# Refining a Nanobody Against Heat Shock Protein HslJ

The target is heat shock protein HslJ from *Pseudoxanthobacter soli*, and the binder is a nanobody. Residues are numbered sequentially along each chain as shown, not by an antibody numbering scheme.

Target sequence: MAGGGGLDGNWRIVDVDGKPVPKDSGLKITFKDATISGFAGCNTFKGPYMFHGTGAQTVAVGPLRTTRKACAAPVMALETAILRDVGTAHQINRADDGSVVFTNETGKITLRIEQVFD

Starting binder sequence: EVQLVESGGGLVQPGGSLRLSCAASGFTISFAALAWFRQAPGKEREGVSGIDAVDGSTYYADSVKGRFTISSDNAKNTVYLQMNSLRPEDTAVYYCAREVGMIFGDLRPEQMAYWGKGTLVTVSS

The predicted pose of the binder on its target:
Amino acid sequence: MAGGGGLDGNWRIVDVDGKPVPKDSGLKITFKDATISGFAGCNTFKGPYMFHGTGAQTVAVGPLRTTRKACAAPVMALETAILRDVGTAHQINRADDGSVVFTNETGKITLRIEQVFD
Amino acid sequence: EVQLVESGGGLVQPGGSLRLSCAASGFTISFAALAWFRQAPGKEREGVSGIDAVDGSTYYADSVKGRFTISSDNAKNTVYLQMNSLRPEDTAVYYCAREVGMIFGDLRPEQMAYWGKGTLVTVSS
């Protein structure tokens, strides 16, 4: 099992493309058994992920499979952004404040997530 | 840097065949899903075929089913589109793209993260 980085668990999405989202949005990511899964606003998604390379937490996210619900256009637009940011993740790193950030291959932070403890 | 480079386009007579290639760099296709799209003059870009190289699943638009075959060569980091029984309506610029979300049986441009620059296919007598 090669999940890596101590990420296993449940995380809420708190920022998408620099825009904060409400804590009660239900937007979430789970890391378990080399699988990244979650809820992107209308649909759930899941796919494989792995860490590779040396140095920082370099990651590859494989194909994401989603459910096929249809929701209002703004919800679908946010979902598209979340799926793109998960699927193009190049690094996943812990930030100074304890949150976790996804960075794409150009170096831009695309998602910020915070751990959820039950 | 992620790049997708298409090749293999050209002029072909109706009923002919072409094989398009999409060479990927900056990521490993064996851990990815890729798709072919096309755009004819004056039309919107439409999905043609897709492959999930992790599990081998494939998808084809109804208009090309039975005539086109998508495949991958993981050692060459390349995806192919074999196009047989070509028709004038297959004339388009063909694009390779990497999928970031797979909806069963739907190829939507907004679900692609990276695009190639395209290769022109012209089917005419």
């Amino acid at each position: 099992m090669a999940g890596g980085g101590g990420l296993d668990g449940n995380w809420r999405i708190v920022d998408v493309d620099g825009k904060p989202v409400p804590k009660d949005s239900g937007l979430k990511i789970t890391f378990k058994d080399a699988t990244i899964s979650g809820f992107a606003g209308c649909n759930t998604f899941k796919g494989p992920y792995m860490f590779h390379g040396t140095g920082a937490q370099t990651v590859a996210v494989g194909p994401l499979r989603t459910t096929r619900k249809a929701c209002a256009a703004p919800v679908m637009a946010l979902e598209t952004a979340i799926l793109r940011d998960v699927g193009t993740a190049h690094q996943i790193n812990r930030a100074d404040d304890g949150s976790v950030v996804f960075t794409n291959e150009t170096g831009k932070i695309t998602l910020r997530i915070e751990q959820v403890f039950d | 840097e992620v790049q997708l480079v298409e090749s293999g386009g050209g002029l072909v007579q109706p009923g002919g065949s072409l094989r398009l290639s999409c060479a990927a760099s900056g990521f490993t296709i064996s851990f990815a899903a890729l798709a072919w799209f096309r755009q004819a003059p004056g039309k919107e870009r439409e999905g043609v075929s897709g492959i999930d190289a992790v599990d081998g699943s494939t998808y084809y638009a109804d208009s090309v089913k039975g005539r086109f075959t998508i495949s991958s060569d993981n050692a060459k980091n390349t995806v192919y589109l074999q196009m047989n029984s070509l028709r004038p309506e297959d004339t388009a610029v063909y694009y390779c793209a990497r999928e970031v979300g797979m909806i069963f049986g739907d190829l939507r441009p907004e679900q692609m993260a990276y695009w190639g620059k395209g290769t022109l296919v012209t089917v005419s007598s």

The structures described here are computed models, and each outcome is a predicted change in binding that nobody has measured.

## A53L

The first candidate carried a single mutation in CDR2 of the binder, A53L. In the starting design, Ala53 made no steady contact with the target.

If this mutation were made, binding to the target would probably be improved, according to the prediction. A53L was therefore carried forward into the working design. Leu53 also made no steady contact with the target, so the modelled contacts do not explain the gain.

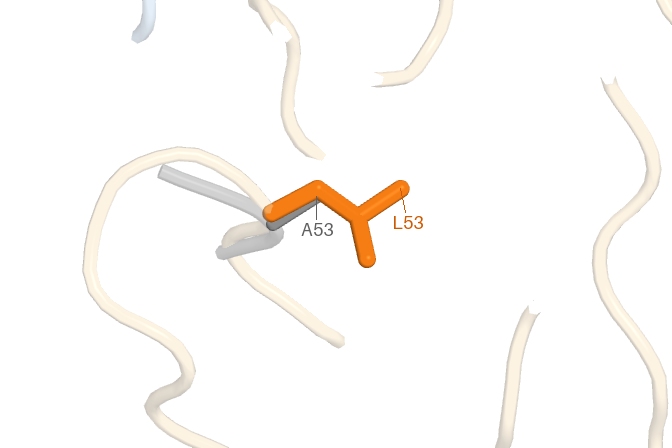
Close-up of A53L, with the old side chain in gray and the new one in orange; target residues are drawn in blue in these views, but none lies close enough to appear here. Throughout, dashed lines are the polar contacts of just the one model drawn; a bond that most other predictions lack is treated as absent in the text.

## G101V

The next candidate changed Gly101, in CDR3 of the binder, to valine. Gly101 has no side chain beyond a hydrogen, and it made only a marginal contact with Leu64 of the target.

Scored against the working design, the G101V variant was judged the better predicted binder, and it became the new working design. Val101 packed against target Leu83, and the neighbouring binder residue Val100 gained a backbone-to-backbone hydrogen bond with target Leu64. The likely reason is that valine supplied a hydrophobic surface that glycine lacks.

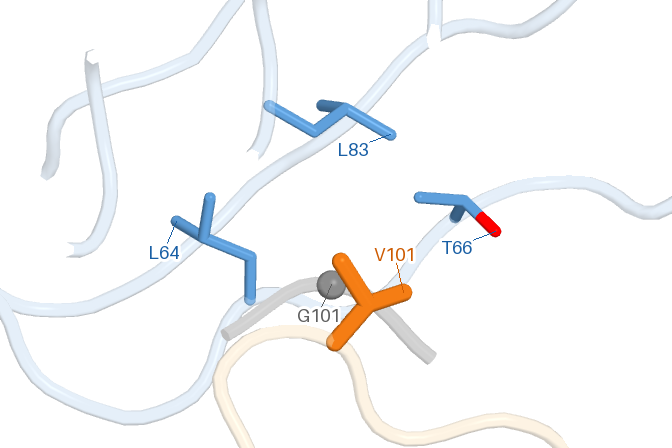
Close-up of G101V, with target residues Leu64, Thr66 and Leu83.

## F31Y/Y114F

This candidate combined two mutations in the binder, F31Y in CDR1 and Y114F in CDR3. Phe31 packed against a broad patch of the target: Pro48, Tyr49, Met50, Ala60, Val61 and Gly62. Tyr114 packed on target Thr88 and Glu105 and also formed a hydrogen bond with Glu105.

Against the working design, the pair was predicted to lose on binding, and by a wide margin, so neither mutation was kept. Tyr31 packed only on Met50, and Phe114 had no steady contact. Phenylalanine lacks the hydroxyl group of tyrosine, which probably accounts for the missing hydrogen bond to Glu105. How much each mutation contributed to the loss cannot be told from the pair.

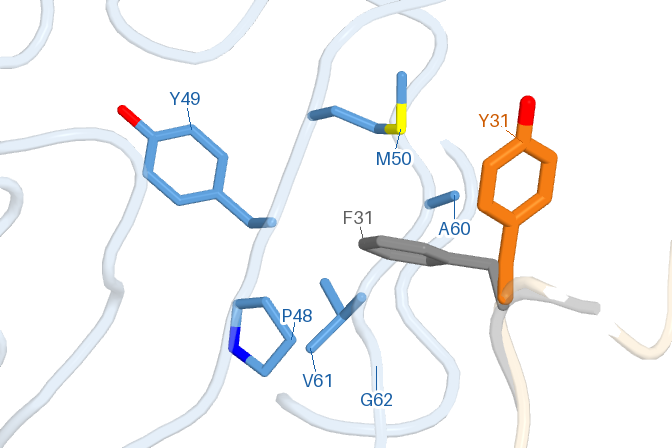
Close-up of F31Y, with target residues Pro48, Tyr49, Met50, Ala60, Val61 and Gly62.

## Y114K

Here the binder's Tyr114 was changed on its own, to lysine. In the working design, its ring packed on target Thr88 and Glu105, with a hydrogen bond to Glu105.

As a result of Y114K, predicted affinity toward the target was lost, and the working design stayed as it was. The new Lys114 did form a salt bridge with Glu105, and the binder's Phe104 gained packing on target Arg65. The opposite charge apparently did not make up for the lost aromatic surface.

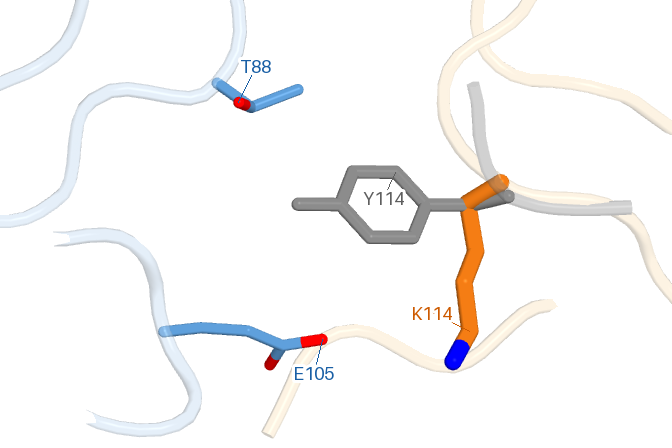
Close-up of Y114K, with target residues Thr88 and Glu105.

## F31L

This candidate replaced the binder's Phe31 with leucine. The phenylalanine lay against target residues Pro48, Tyr49, Met50, Ala60, Val61 and Gly62.

Under the F31L variant, interaction with the target was predicted to be strongly disfavoured, and the mutation was dropped. Of the six packing contacts, Leu31 kept only the one with Met50. Leucine is hydrophobic too, so hydrophobicity alone was probably not enough; the size and flat aromatic face of phenylalanine seem to matter.

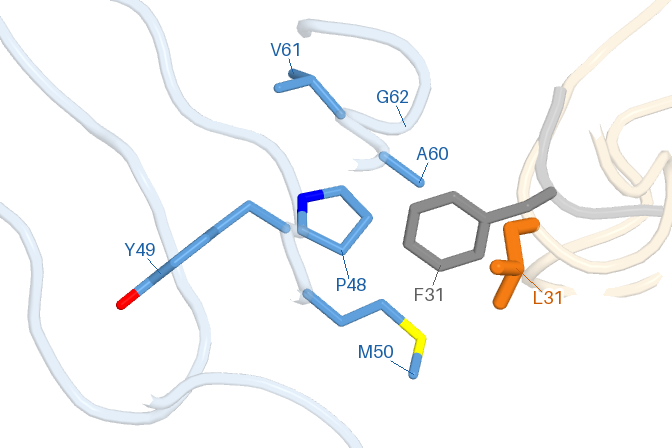
Close-up of F31L, with target residues Pro48, Tyr49, Met50, Ala60, Val61 and Gly62.

## A33L/Y114R

Two binder positions changed together in this candidate: A33L in CDR1 and Y114R in CDR3. Ala33 packed on target Pro63, while Tyr114 held Thr88 and Glu105.

When introduced into this binder, the pair was predicted to impair binding severely, and the working design was retained. The model could not place either new side chain with confidence, so there are no reliable new contacts to interpret. Nor can the loss be divided between the two mutations.

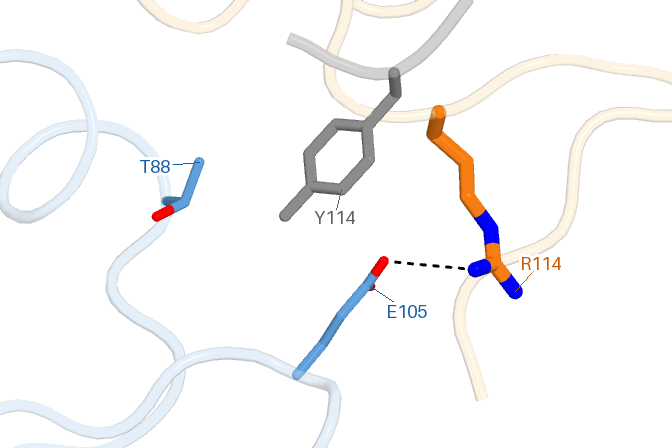
Close-up of Y114R, from the candidate that also carried A33L, with target residues Thr88 and Glu105.

## Y114L

Leucine was now tried at position 114 of the binder, replacing the tyrosine that packed on target Thr88 and Glu105 and was hydrogen-bonded to Glu105.

If Y114L were made, binding would probably be compromised, the prediction indicated, and the mutation was not adopted. Leu114 made no steady contact with the target, and the binder's Arg98 lost its hydrogen bond to the backbone of target Gly87. Leucine has neither an aromatic ring nor a polar group, which may be why it could not stand in for tyrosine.

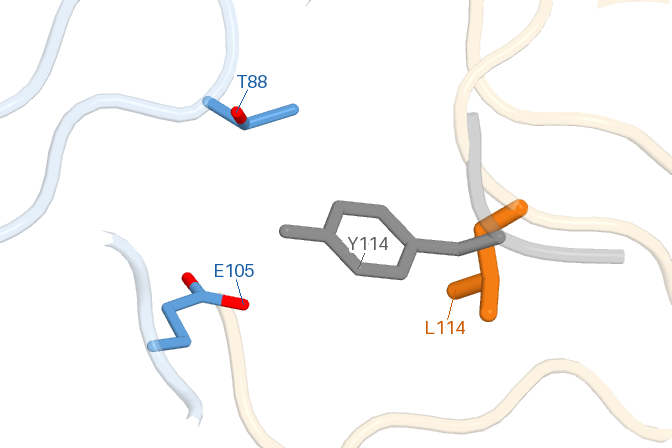
Close-up of Y114L, with target residues Thr88 and Glu105.

## I103V

This candidate made a conservative change in CDR3 of the binder, from isoleucine to valine. Ile103 packed on target Arg68.

Scored against the working design, the I103V variant was judged about equivalent in predicted binding. With nothing gained, isoleucine was kept. Val103 packed on Arg68 just as Ile103 had. The two side chains are both branched and hydrophobic and differ by a single methylene group, so a similar result is plausible.

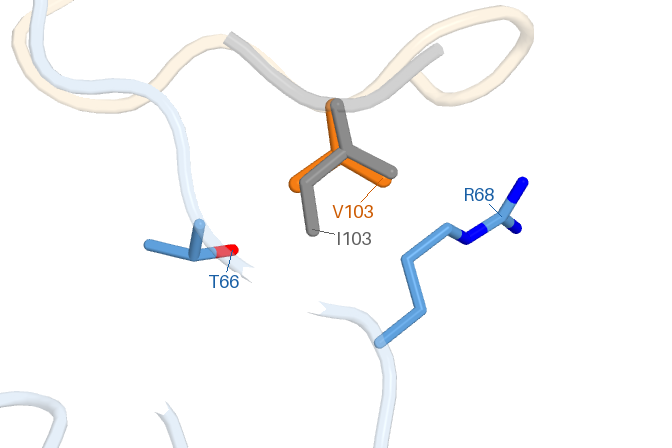
Close-up of I103V, with target residues Thr66 and Arg68.

## R98S

The mutation here fell on Arg98, in CDR3 of the binder. Its side chain formed hydrogen bonds with the backbone of target residues Val61 and Gly87.

Against the working design, R98S was predicted to lose heavily on binding, and arginine was retained. Ser98 had no steady contact with the target, and the binder's Val100 no longer packed on Gly87. Serine is polar but much shorter than arginine, and probably could not reach the same partners.

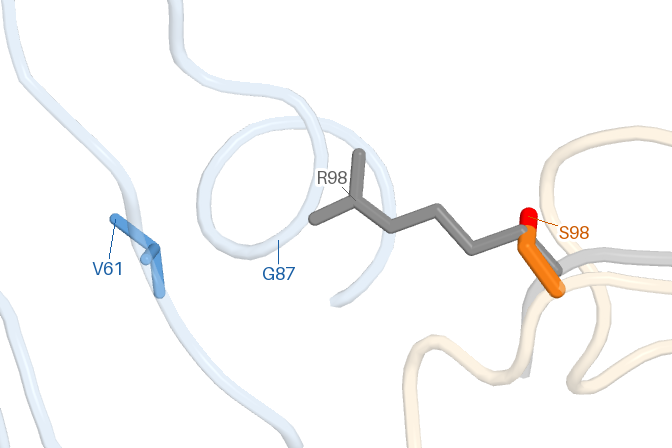
Close-up of R98S, with target residues Val61 and Gly87.

## V100S

Attention now moves two residues along CDR3, to the binder's Val100. Its backbone was hydrogen-bonded to the backbone of target Leu64, and its side chain packed on Gly87.

As a result of V100S, much of the predicted affinity toward the target was lost, and valine stayed in place. The backbone pairing with Leu64 survived, but the packing on Gly87 did not, and the binder's Arg98 lost its hydrogen bond to the Gly87 backbone. A small polar side chain was probably a poor substitute for a hydrophobic one here.

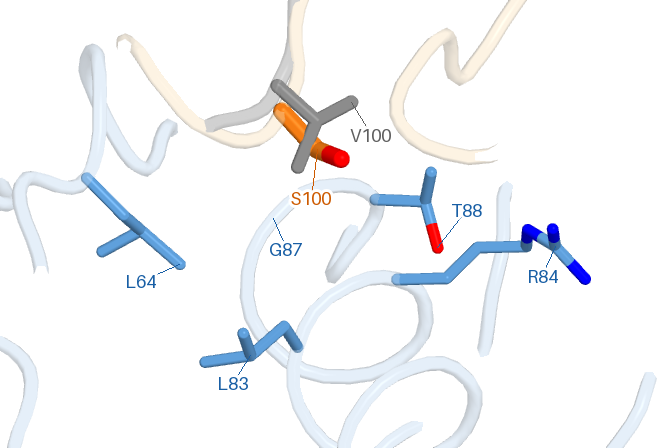
Close-up of V100S, with target residues Leu64, Leu83, Arg84, Gly87 and Thr88.

## F31N

This candidate placed asparagine at position 31 of the binder, where phenylalanine packed across Pro48, Tyr49, Met50, Ala60, Val61 and Gly62 of the target.

Under the F31N variant, interaction with the target was predicted to be strongly disfavoured, so the mutation was rejected. Asn31 made only slight contacts, with target residues Met50, His52, Ala60, Val61, Gly62 and Pro63. The binder's Val54 also lost its packing on Pro63. Asparagine is smaller and polar, and likely a poor match for a surface that had been covered by an aromatic ring.

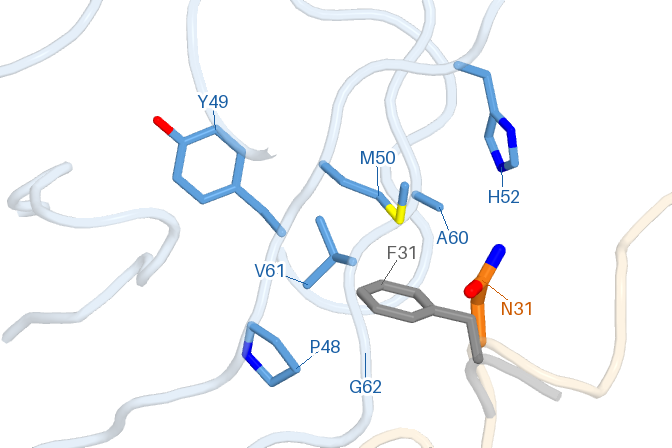
Close-up of F31N, with target residues Pro48, Tyr49, Met50, His52, Ala60, Val61 and Gly62.

## F31T

Threonine was the next replacement for the binder's Phe31 and its broad packing, from target Pro48 to Met50 and from Ala60 to Gly62.

When introduced into this binder, F31T was predicted to impair binding to the target markedly, and phenylalanine was kept. Thr31 made only light contact with Ala60, Val61, Gly62 and Pro63 of the target. Its small side chain probably left much of the patch uncovered.

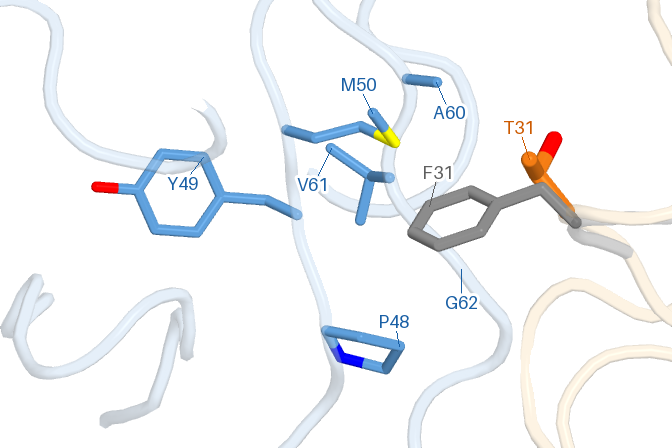
Close-up of F31T, with target residues Pro48, Tyr49, Met50, Ala60, Val61 and Gly62.

## D55E/V100D

This candidate joined D55E in CDR2 of the binder to V100D in CDR3. Asp55 formed a salt bridge with target Arg65. Val100 packed on Gly87 and shared a backbone hydrogen bond with Leu64.

If both mutations were made, binding would probably be compromised, by the prediction, and the working design did not change. Glu55 kept the salt bridge, and Asp100 kept both of the contacts valine had made. The one recorded loss was the hydrogen bond from the binder's Arg98 to the backbone of target Val61. A charged group in place of hydrophobic valine may have been unfavourable, but the pair does not isolate that effect.

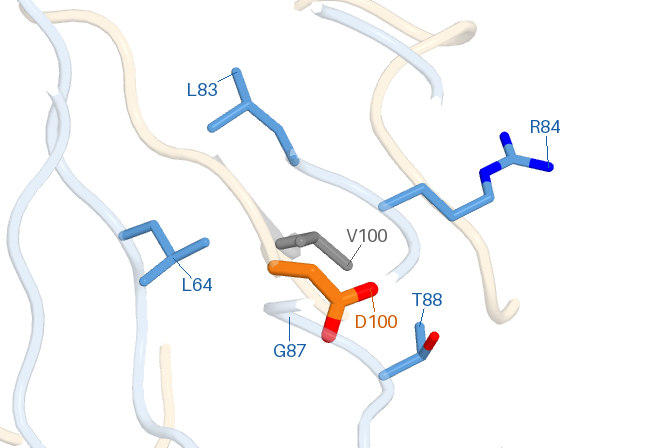
Close-up of V100D, from the candidate that also carried D55E, with target residues Leu64, Leu83, Arg84, Gly87 and Thr88.

## M102T/F104Q

Two more CDR3 positions of the binder changed together. Met102 packed on target Pro63 and Arg65 and shared a backbone hydrogen bond with Leu64. Phe104 made only a glancing contact with Arg68.

Scored against the working design, the M102T/F104Q variant was judged the better predicted binder, and both mutations were carried forward. Thr102 preserved all the contacts of Met102. Gln104 packed on Arg65, its side chain formed a hydrogen bond with the backbone of Thr66, and its own backbone formed one with Arg68. Nearby, the binder's Val100 exchanged its packing on Gly87 for packing on Leu83 and Arg84, and Val101 now also packed on Thr66. The polar amide of glutamine offers hydrogen bonding that phenylalanine cannot, a likely source of some of the gain, though the two mutations were not tested apart.

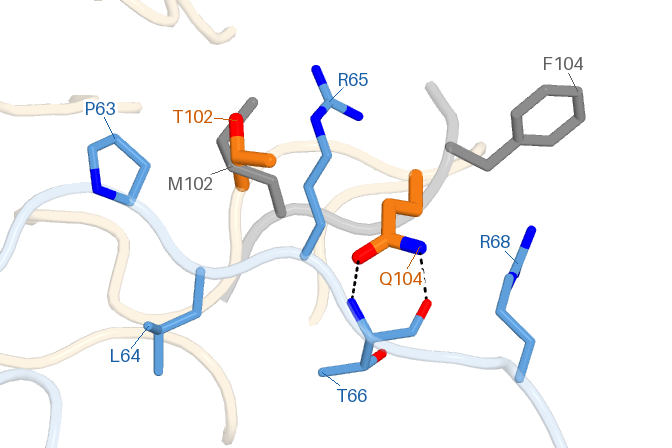
Close-up of M102T/F104Q, with target residues Pro63, Leu64, Arg65, Thr66 and Arg68.

## F31L/R98V

Starting from the updated working design, this candidate combined F31L in CDR1 of the binder with R98V in CDR3. Phe31 still covered its six-residue patch, and the side chain of Arg98 was hydrogen-bonded to the backbone of target Val61 and Gly87.

Against the working design, the pair was predicted to lose on binding by a large margin, and it was set aside. Neither new side chain had a reliable modelled position. Valine cannot form the side-chain hydrogen bonds of arginine, which may have contributed, but the separate effects remain unknown.

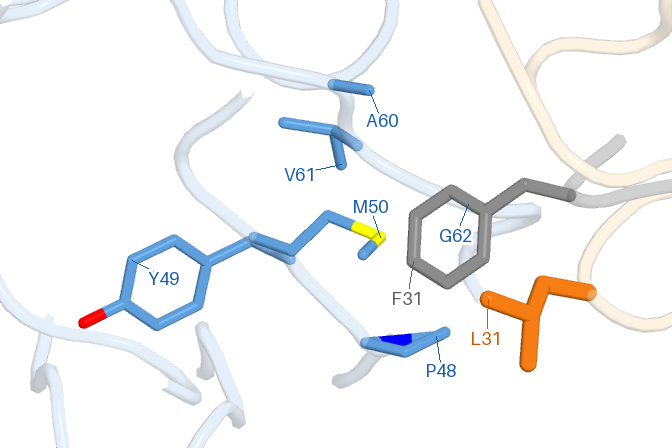
Close-up of F31L, from the candidate that also carried R98V, with target residues Pro48, Tyr49, Met50, Ala60, Val61 and Gly62.

## F31E

This candidate put a negatively charged glutamate in place of the binder's Phe31, which packed on Pro48, Tyr49, Met50, Ala60, Val61 and Gly62 of the target.

As a result of F31E, predicted affinity toward the target was lost, and phenylalanine remained. Glu31 formed a hydrogen bond with target His52, but the broad packing was gone. Elsewhere in the binder, Asp52 no longer packed on target Pro63, nor Tyr114 on Glu105. One new polar contact probably did not repay the loss of aromatic surface.

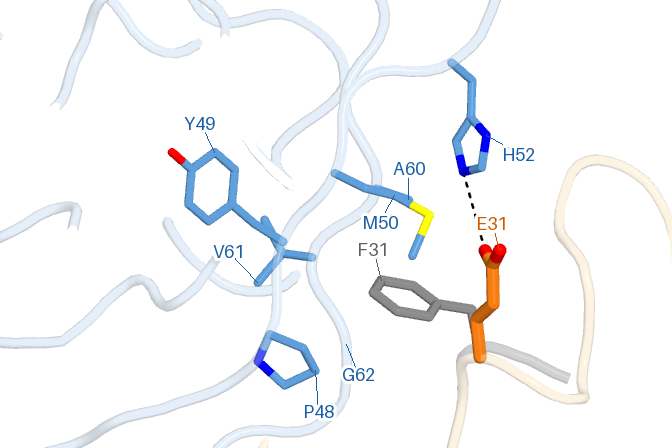
Close-up of F31E, with target residues Pro48, Tyr49, Met50, His52, Ala60, Val61 and Gly62.

## V100R

Finally, the binder's Val100 was changed to arginine. The valine packed on target Leu83 and Arg84 and held its backbone hydrogen bond with Leu64.

Under the V100R variant, interaction with the target was predicted to be strongly disfavoured, and valine was kept. Arg100 retained the backbone hydrogen bond but packed on Gly87 instead of Leu83 and Arg84. The binder's Arg98 lost its hydrogen bonds to the backbone of both Val61 and Gly87, and Val2 lost its packing on Glu105. A long, positively charged side chain was probably ill suited to a place beside target Arg84.

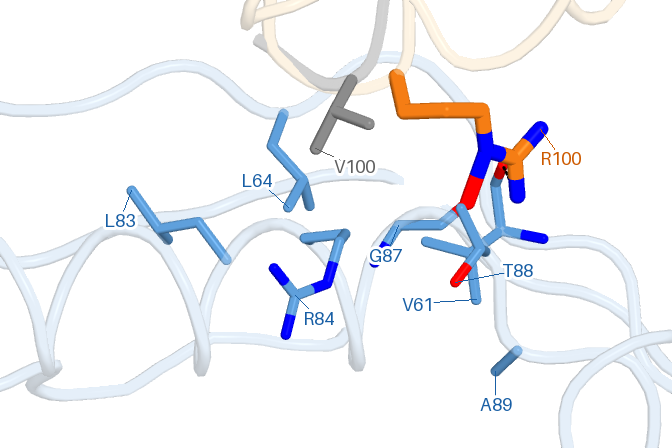
Close-up of V100R, with target residues Val61, Leu64, Leu83, Arg84, Gly87, Thr88 and Ala89.

## The Best Design

The best design overall was the last working design, which combined A53L, G101V, M102T and F104Q. It was predicted to bind far better than the starting design.

Final binder sequence: EVQLVESGGGLVQPGGSLRLSCAASGFTISFAALAWFRQAPGKEREGVSGIDLVDGSTYYADSVKGRFTISSDNAKNTVYLQMNSLRPEDTAVYYCAREVVTIQGDLRPEQMAYWGKGTLVTVSS

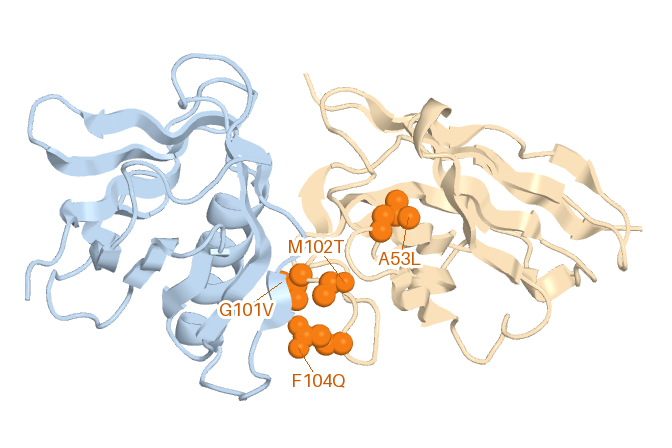
The whole final complex, with the target in pale blue, the binder in pale orange, and the side chains that differ from the start shown as orange spheres.

## What This Target Wants from a Binder

The predictions favor a large aromatic side chain at binder position 31, spread over target residues Pro48 to Met50 and Ala60 to Gly62. Leucine, asparagine, threonine and glutamate each fared worse there alone. Tyrosine was tried only alongside Y114F, so its own effect is uncertain.

Position 98 favors arginine, whose side chain reaches the backbone of target Val61 and Gly87. Serine was much worse, and valine was tested only in a losing pair. Position 100 favors valine: serine and arginine were both much worse, even though the backbone hydrogen bond with Leu64 survived, and aspartate belonged to a losing pair. At position 101, valine was favored over glycine, in keeping with a hydrophobic contact at Leu83.

Position 114 favors tyrosine, which combines an aromatic ring with a hydrogen bond to Glu105. Lysine and leucine, each offering only part of that chemistry, were both worse. Threonine at 102 and glutamine at 104 were favored as a pair, with glutamine adding the new polar contacts. Position 103 tolerated either isoleucine or valine, and leucine at 53 helped for reasons the contacts do not show.

For this target, then, the predictions favor keeping the aromatic residues at 31 and 114, the long arginine at 98 and the hydrophobic pair at 100 and 101. They advise against giving up that packing for a single new charge or hydrogen bond.